# Mutational analysis of a minibinder against a DUF192 domain-containing protein

The target is a DUF192 domain-containing protein from the Parcubacteria group.

Target sequence: MKWIWIILIMAGMFGFGYLFENKETKIADMQNLAGTYKIRGVPIDIEIADTDKERIKGLSGRKNLEENEGLLFVFDTEGYHGIWMKDMNFNIDIAWLDKNKKIIHIEKNVSPKTYPKVFYAFEEEKPILSLYVLETKSDFFEKANIKVGDLFEF

Starting minibinder: MSQSLLDLFGAGDNPRTLEQIYRAIRAYRAGDPAGEAALREVLPPEELDAFAENMLRFFRALKRSEQ

In silico complex, binder last:
Amino acid sequence: MKWIWIILIMAGMFGFGYLFENKETKIADMQNLAGTYKIRGVPIDIEIADTDKERIKGLSGRKNLEENEGLLFVFDTEGYHGIWMKDMNFNIDIAWLDKNKKIIHIEKNVSPKTYPKVFYAFEEEKPILSLYVLETKSDFFEKANIKVGDLFEF
Amino acid sequence: MSQSLLDLFGAGDNPRTLEQIYRAIRAYRAGDPAGEAALREVLPPEELDAFAENMLRFFRALKRSEQ
């Protein structure tokens, strides 16, 4: 109870990720994902946010991203992962991915001025679960022709 | 850049954080000082109404999808 409001920004669905004894193996696999990858054949340099602290911080406070840079949020469990633009200085594109690394929802050109709006993944008007969130500089998704349904092989 | 507003279900020792956020918002909208105090731990006062409205829209959508 003491943590509820301080932790509005905390990771993921309750708890099943904490129940898996191989959490360290999963974390090591995800931390090895940082680097240069391709989505729809377009190169993108990926940083990983896979701890509570890193996910809460996100890209806040940065002046910009380079054209082909991205931050991949990795959550321990599927959930309704909300993204907001607190302390952001530039527009971004956001994709939510399911456990199969398929893009299930996209928000383009999200402005810092939208804060404190929280963005969630929807299929039509139904909220949907995700396991990853990818954030890139604005226009990257359009330039790469990224669509809902695309796989991101990381 | 974004700061992730992370789902509260994985945080700490309380798996019901979405429900508790909902209750705090409802209390705030009803004029209960405890609701405002809870939201103020994360948000400045000038942002409370916009946040509450956005989250209530999400909660309504979530409730419809569970029916």
């Amino acid at each position: 109870m003491k943590w509820i409001w301080i932790i509005l920004i905390m990771a993921g669905m309750f708890g099943f990720g904490y129940l898996f004894e191989n959490k360290e193996t999963k974390i090591a696999d995800m931390q090895n994902l940082a680097g240069t990858y391709k989505i729809r054949g377009v190169p993108i340099d990926i940083e990983i946010a896979d701890t509570d602290k890193e996910r809460i911080k996100g890209l806040s406070g940065r002046k910009n991203l380079e054209e082909n840079e991205g931050l991949l949020f990795v959550f321990d469990t599927e959930g309704y992962h909300g993204i907001w633009m607190k302390d952001m200085n530039f527009n971004i594109d956001i994709a939510w991915l399911d456990k199969n690394k398929k893009i299930i929802h996209i928000e383009k050109n999200v402005s810092p001025k939208t804060y404190p709006k929280v963005f969630y993944a929807f299929e039509e008007e139904k909220p949907i679960l995700s396991l990853y969130v990818l954030e890139t500089k604005s226009d990257f998704f359009e330039k790469a022709n990224i669509k809902v349904g695309d796989l991101f092989e990381f | 850049m974004s700061q992730s507003l992370l789902d509260l279900f994985g945080a700490g020792d309380n798996p019901r954080t979405l429900e508790q956020i909902y209750r705090a918002i409802r209390a705030y909208r009803a004029g209960d000082p405890a609701g405002e105090a809870a939201l103020r731990e994360v948000l400045p006062p000038e942002e409370l109404d916009a946040f509450a409205e956005n989250m209530l829209r999400f909660f309504r959508a979530l409730k419809r999808s569970e029916q």

Every structure and binding outcome described here is a computational prediction rather than a measurement.

## Trial 1: Ser2→Trp and Phe58→Ile

The starting design is the first reference, the best design so far. Its N-terminal Ser2 hydrogen-bonds to target Glu135, and Phe58 in helix 4 rests against target Tyr80, Tyr120 and Pro127. The variant carrying Ser2→Trp and Phe58→Ile is predicted to be strongly affinity-lowering. No reliable pose emerges, so contacts cannot apportion the loss, and the reference stands.

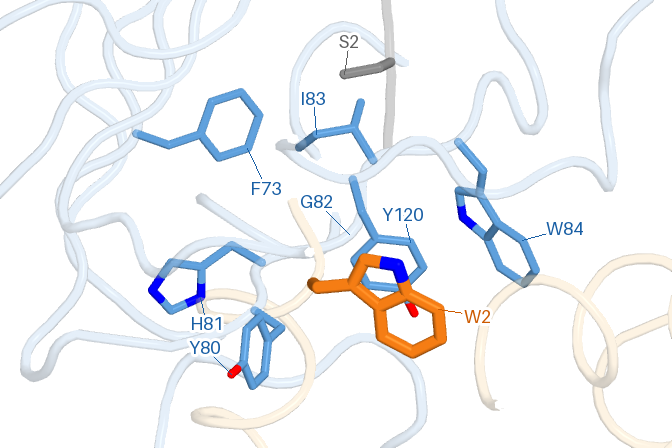
Ser2→Trp, overlaid on the earlier pose near target Phe73, His81 and Trp84, with the old side chain gray, the new one orange and target residues blue. Here and below, any dashes link polar atoms that lie close in one sampled model; the text goes by what most predictions agree on, which may be fewer bonds.

## Trial 2: Leu6→Glu and Asn54→Asp

Binder Leu6, in helix 1, has no steady partner, while Asn54, in helix 4, touches target Lys117 and hydrogen-bonds to the Val118 backbone. Upon Leu6→Glu and Asn54→Asp, the complex is predicted to form far more readily, and this becomes the reference. In a shifted pose, Glu6 hydrogen-bonds to target His81 and the Gly82 backbone, and Asp54 keeps the earlier contacts. New polar bonding and a negative charge beside the lysine may both contribute.

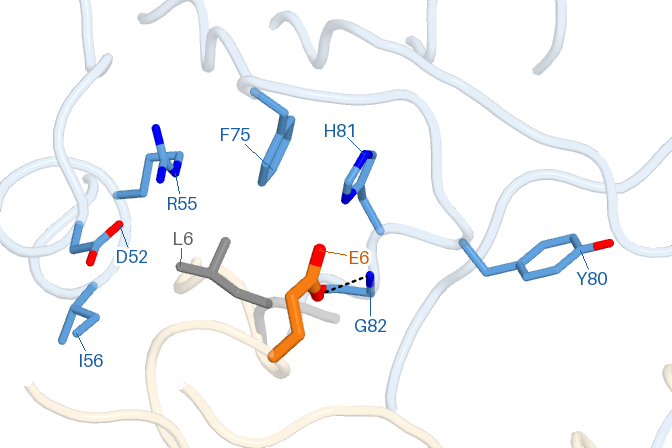
Leu6→Glu with target Phe75, His81 and Gly82.

## Trial 3: Gln3→Ala and Ala61→Val

Binder Gln3 hydrogen-bonds to target Ile56, Ser60 and Trp84, and Ala61 in helix 4 touches target Pro127. For the Gln3→Ala, Ala61→Val variant, predicted affinity declines, so neither is kept. Val61 still meets the proline, but the pose shifts and Ala3 makes only a backbone bond to target Gly82. Removing the glutamine amide probably loosens the N-terminus.

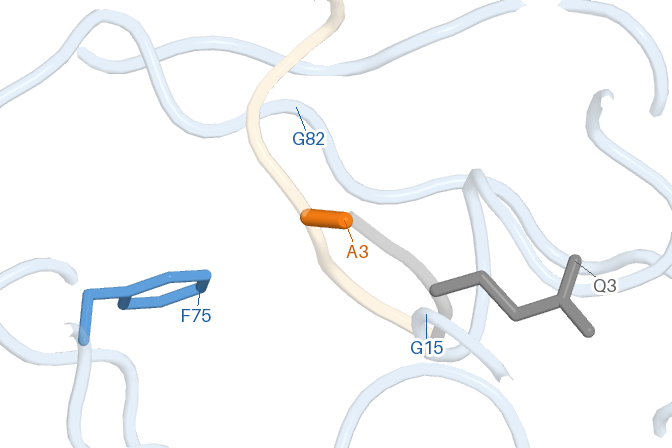
Gln3→Ala, with the old binder laid onto the new pose, near target Phe75 and Gly82.

## Trial 4: Ser4→Arg and Phe51→Ser

Binder Ser4 forms a backbone bond with target Arg55 and touches Phe75. Phe51, in helix 4, lies on target Trp84, Pro116 and Val118. In the Ser4→Arg, Phe51→Ser mutant, predicted binding is greatly diminished, and the pair is discarded. The pose cannot be placed with confidence. Lost hydrophobic packing and repulsion from target Arg55 are both plausible causes.

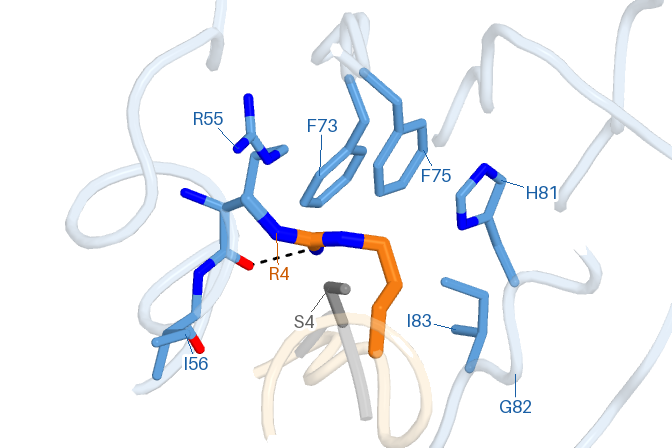
Ser4→Arg with target Arg55, Ile56 and Phe75.

## Trial 5: Leu43→Phe and Asp54→Asn

Binder Leu43, in a loop, contacts target Trp84 and Tyr115, while Asp54 engages target Lys117 and Val118. For predicted binding, Leu43→Phe with Asp54→Asn is very harmful, and neither is adopted. Phe43 retains only the tryptophan, Asn54 bonds to the target Pro116 backbone instead, and the shifted pose breaks N-terminal contacts with target Ile56 and Glu135. Added bulk, lost charge or both could be responsible.

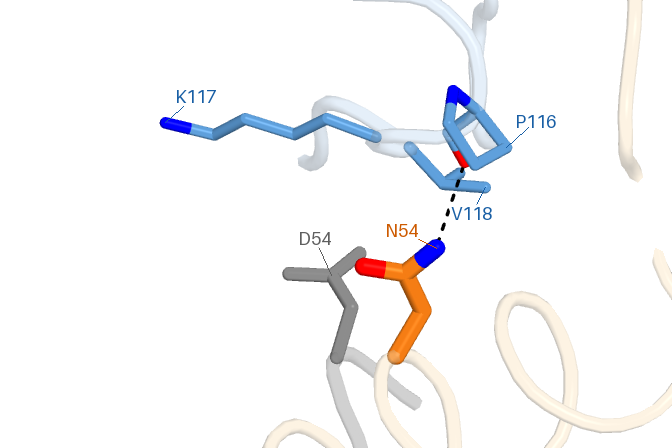
Asp54→Asn with target Pro116, Lys117 and Val118.

## Trial 6: Leu8→Trp and Leu62→Ile

Binder Leu8, in helix 1, touches target Ile56 and Trp84, and Leu62, in helix 4, touches target Tyr80 and Pro127. With Leu8→Trp and Leu62→Ile, computed affinity falls far below the reference, which is retained. Both residues keep their partners, and Trp8 also reaches target Lys86. Binder Gln3, Glu6 and Leu43 lose some packing, however, suggesting that the new shapes disturb the surrounding fit.

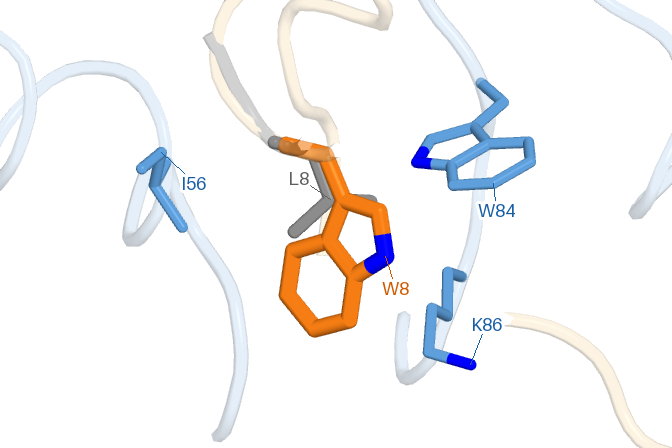
Leu8→Trp with target Ile56, Trp84 and Lys86.

## Trial 7: Leu62→Ile and Glu66→Met

Leu62→Ile, at the site facing target Tyr80 and Pro127, is now paired with Glu66→Met, near the binder's C-terminus and without steady target contact. The variant is predicted to be strongly affinity-lowering and is set aside. Ile62 keeps its partners and Met66 finds none, so contacts explain little. The recurrence of Ile62 casts suspicion on its β-branching, which suits helices less well, but it is never tested alone.

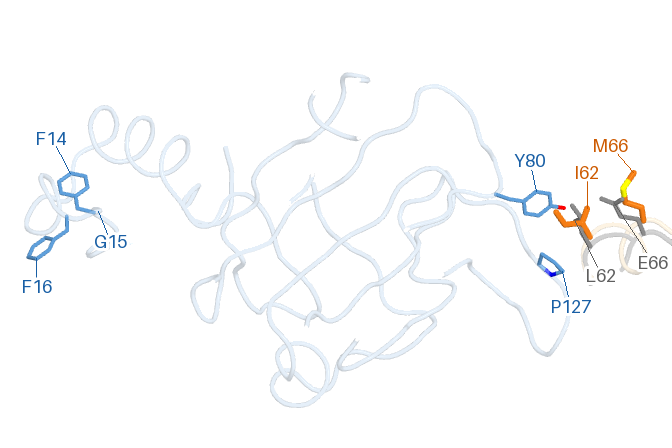
Leu62→Ile and Glu66→Met with target Phe14, Phe16, Tyr80 and Pro127.

## Trial 8: Pro15→Glu

Binder Pro15, in helix 2, makes no steady contact with the target. Upon Pro15→Glu, the modelled complex forms more readily, giving a new reference. Glu15 also stays off the target, and binder Gln3 even loses some packing, so contacts do not account for the gain. An effect on the binder's helix or overall charge is possible.

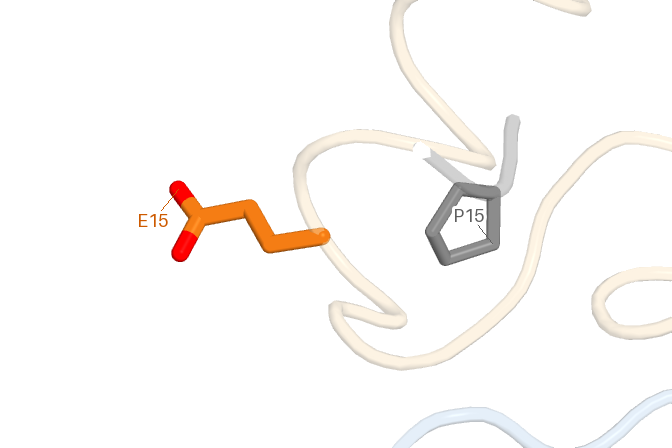
Pro15→Glu, with the old binder laid onto the new pose and no target residue close enough to draw.

## Trial 9: Leu62→Phe

Binder Leu62 still sits against target Tyr80 and Pro127. For the Leu62→Phe variant, expected affinity declines sharply, and leucine stays. Phe62 reaches the same partners, but binder Phe58 loses target Tyr80 and Ala61 loses target Pro127. Together with the isoleucine variants, this suggests that leucine's shape matters beyond its hydrophobicity.

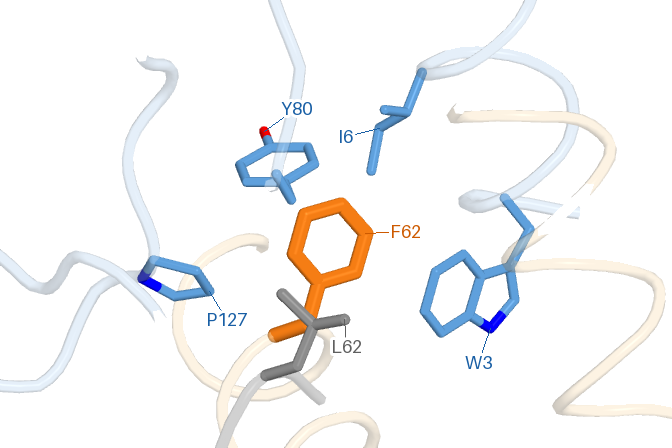
Leu62→Phe with target Tyr80 and Pro127.

## Trial 10: Leu8→Gln and Pro44→Glu

Binder Leu8 lies against target Ile56 and Trp84, whereas the loop residue Pro44 only grazes target Tyr115. In the Leu8→Gln, Pro44→Glu mutant, predicted binding is enhanced, and both mutations enter the reference. Gln8 keeps only the tryptophan, and Glu44 has no steady partner. The N-terminus rearranges, with binder Ser2 leaving target Glu135 for Ile56 and Trp84. A flexible polar residue at position 8 may accommodate this better than leucine or tryptophan, although neither mutation is isolated.

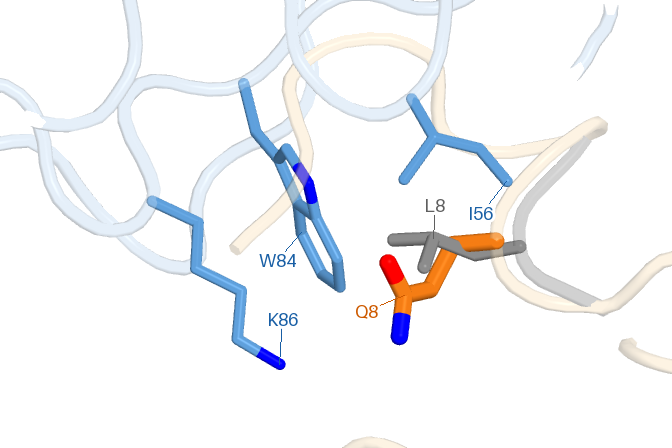
Leu8→Gln with target Ile56, Trp84 and Lys86.

## Trial 11: Gln3→Ala and Leu5→Glu

Binder Gln3 now hydrogen-bonds to target Ile56, Leu59, Trp84 and Glu135. Leu5, in helix 1, bonds to the target Gly82 backbone and nestles against Trp84 and Val118. For predicted binding, Gln3→Ala with Leu5→Glu is harmful, and the pair is dropped. The pose shifts, and neither new residue holds a steady contact. Alanine lacks the bonding side chain, and a carboxylate probably suits the nonpolar site poorly.

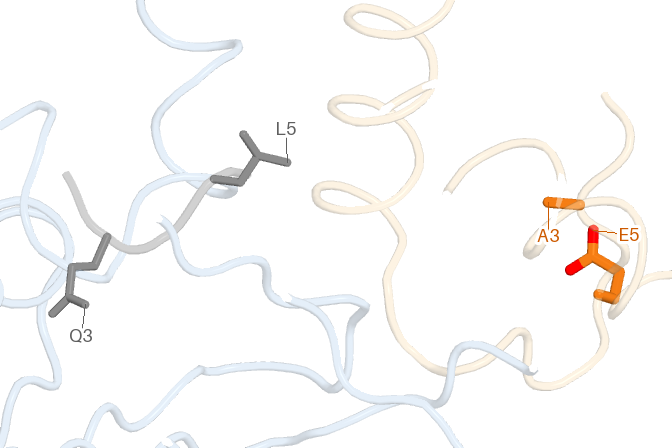
Gln3→Ala and Leu5→Glu, with the old binder laid onto the new pose and no target residue within drawing range.

## Trial 12: Glu6→Leu and Leu43→Ala

Binder Glu6 touches target Phe75 and hydrogen-bonds to His81, while Leu43 leans on target Trp84. With Glu6→Leu and Leu43→Ala, computed affinity drops far below the reference, which remains unchanged. Both replacements merely brush the target. Leucine cannot supply the bond to the histidine, and alanine is probably too short to cover the tryptophan.

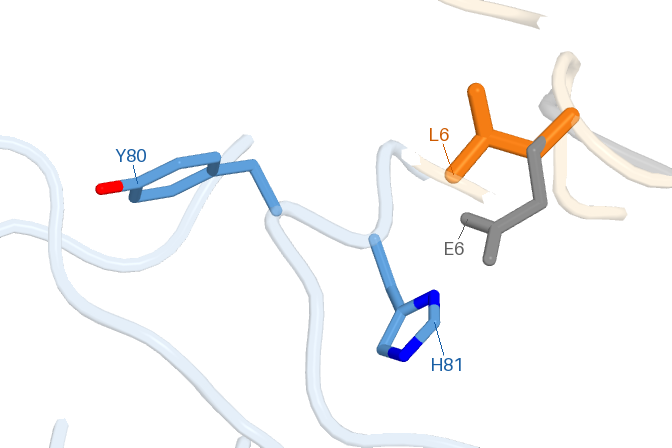
Glu6→Leu, with the old binder laid onto the new pose, near target Tyr80 and His81.

## Trial 13: Asp7→Glu and Asp54→Glu

Binder Asp7, in helix 1, forms a salt bridge with target Arg55 despite the like charge of nearby Asp52. Binder Asp54 forms one with target Lys117 and bonds to the Val118 backbone. The Asp7→Glu, Asp54→Glu variant is predicted to be affinity-lowering and is not kept. In the shifted pose, Glu7 has no steady contact and Glu54 only rests against the lysine. Because charge is conserved, side-chain length appears to matter at one or both sites.

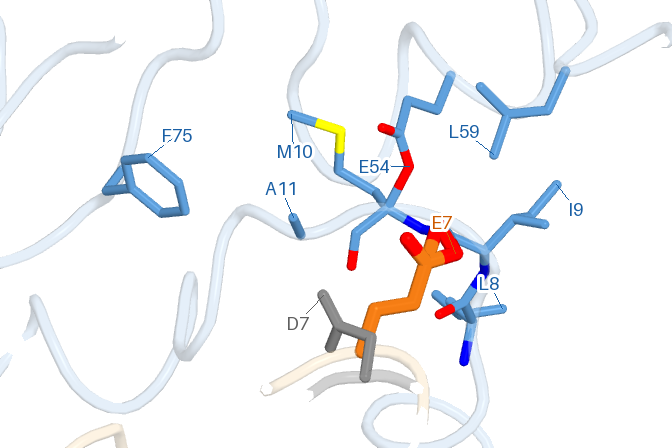
Asp7→Glu with target Leu8, Ile9, Glu54, Leu59 and Phe75.

## Trial 14: Glu6→Leu and Asp54→Asn

These mutations restore the starting residues where the binder's acids meet target His81 and Lys117. Upon Glu6→Leu and Asp54→Asn, the complex is predicted to form less readily, so both acids stay. Leu6 loses steady contact, and Asn54 keeps the backbone bond but not the salt bridge. This supports the acidic pair without separating its members. The larger losses in trials 5 and 12 also suggest a contribution from binder Leu43.

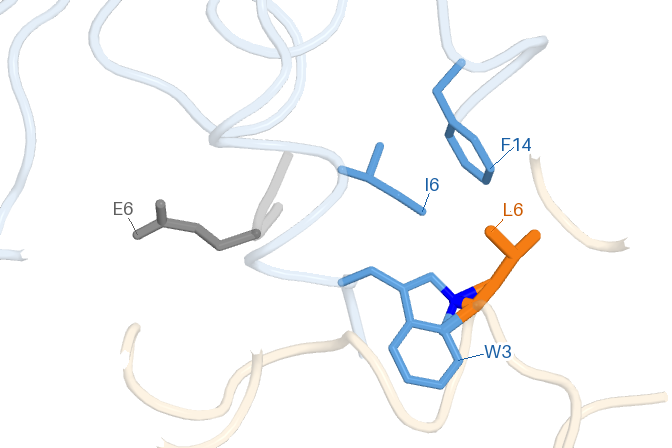
Glu6→Leu, with the old binder laid onto the new pose, near target Trp3, Ile6 and Phe14.

## Trial 15: Glu6→Asp and Phe51→Arg

Binder Glu6 reaches target Phe75 and His81, and Phe51 covers target Trp84, Pro116 and Val118. For the Glu6→Asp, Phe51→Arg variant, predicted affinity declines steeply, and the reference stands. The binder adopts a different pose in which Asp6 has no steady partner. Arg51 touches target Val118 and bonds to Tyr120 but abandons the tryptophan and proline. Aspartate may be too short, and arginine, like serine, seems too polar to replace the ring.

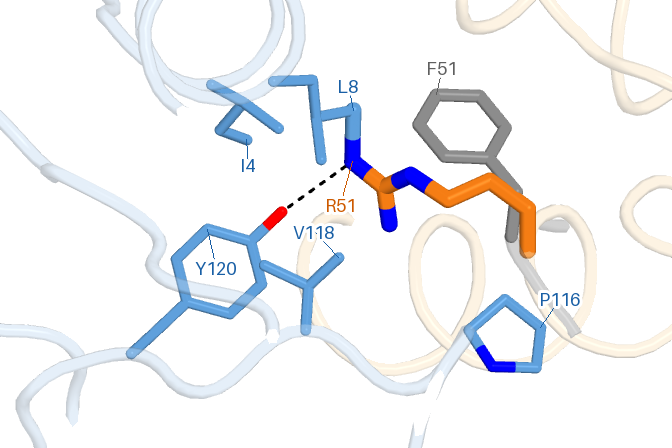
Phe51→Arg, with the old binder laid onto the new pose, near target Pro116, Val118 and Tyr120.

## Trial 16: Phe58→Leu

Binder Phe58 sits among target Tyr80, Tyr120 and Pro127. In the Phe58→Leu mutant, predicted binding is greatly diminished, so phenylalanine is retained. Leu58 meets the same residues, but in a different pose. Consistent with the isoleucine variant in trial 1, a smaller aliphatic side chain probably cannot match the ring's fit against the tyrosines.

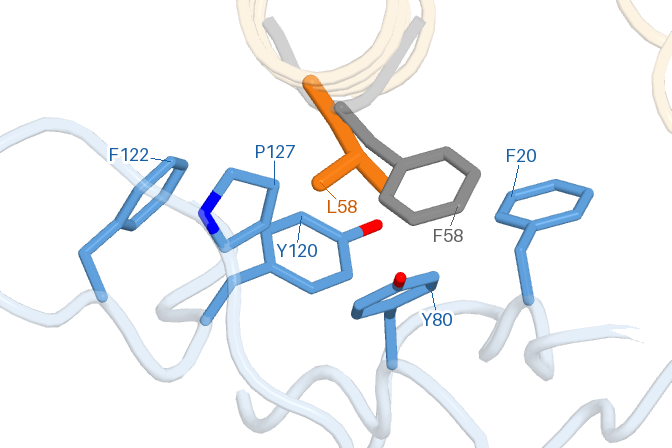
Phe58→Leu, with the old binder laid onto the new pose, near target Tyr80, Tyr120, Phe122 and Pro127.

## The final design

The best design, from trial 10, carries Leu6→Glu, Leu8→Gln, Pro15→Glu, Pro44→Glu and Asn54→Asp. Its interface is modelled with confidence, and it is predicted to bind far better than the starting design.

Final sequence: MSQSLEDQFGAGDNERTLEQIYRAIRAYRAGDPAGEAALREVLEPEELDAFAEDMLRFFRALKRSEQ

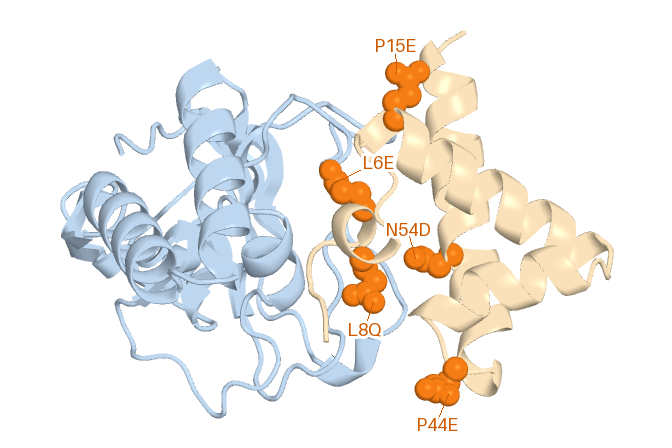
The final complex, with the target pale blue, the binder pale orange and side chains that differ from the start as orange spheres.

## What the target wants from a binder

The predictions favor closely fitted hydrophobic residues on two target surfaces. Binder Leu5, Leu43 and Phe51 cover the region around target Trp84 and Val118, while binder Phe58 and Leu62 meet target Tyr80 and Pro127. Single mutations support only the latter pair directly.

Around these surfaces, the predictions favor polar side chains of particular lengths: glutamine at binder position 3 for its hydrogen bonds, glutamate at 6 for target His81, and aspartate at 7 and 54 for target Arg55 and Lys117. Binder Glu15 helps without steady contact, as may Glu44 together with Gln8.

They disfavor polar replacements at binder positions 5 and 51, a smaller aliphatic residue at 58, substitutes for leucine at 43 and 62, and possibly bulky residues at 2, 4 and 8. Preserving charge or hydrophobicity is often insufficient when length or shape changes.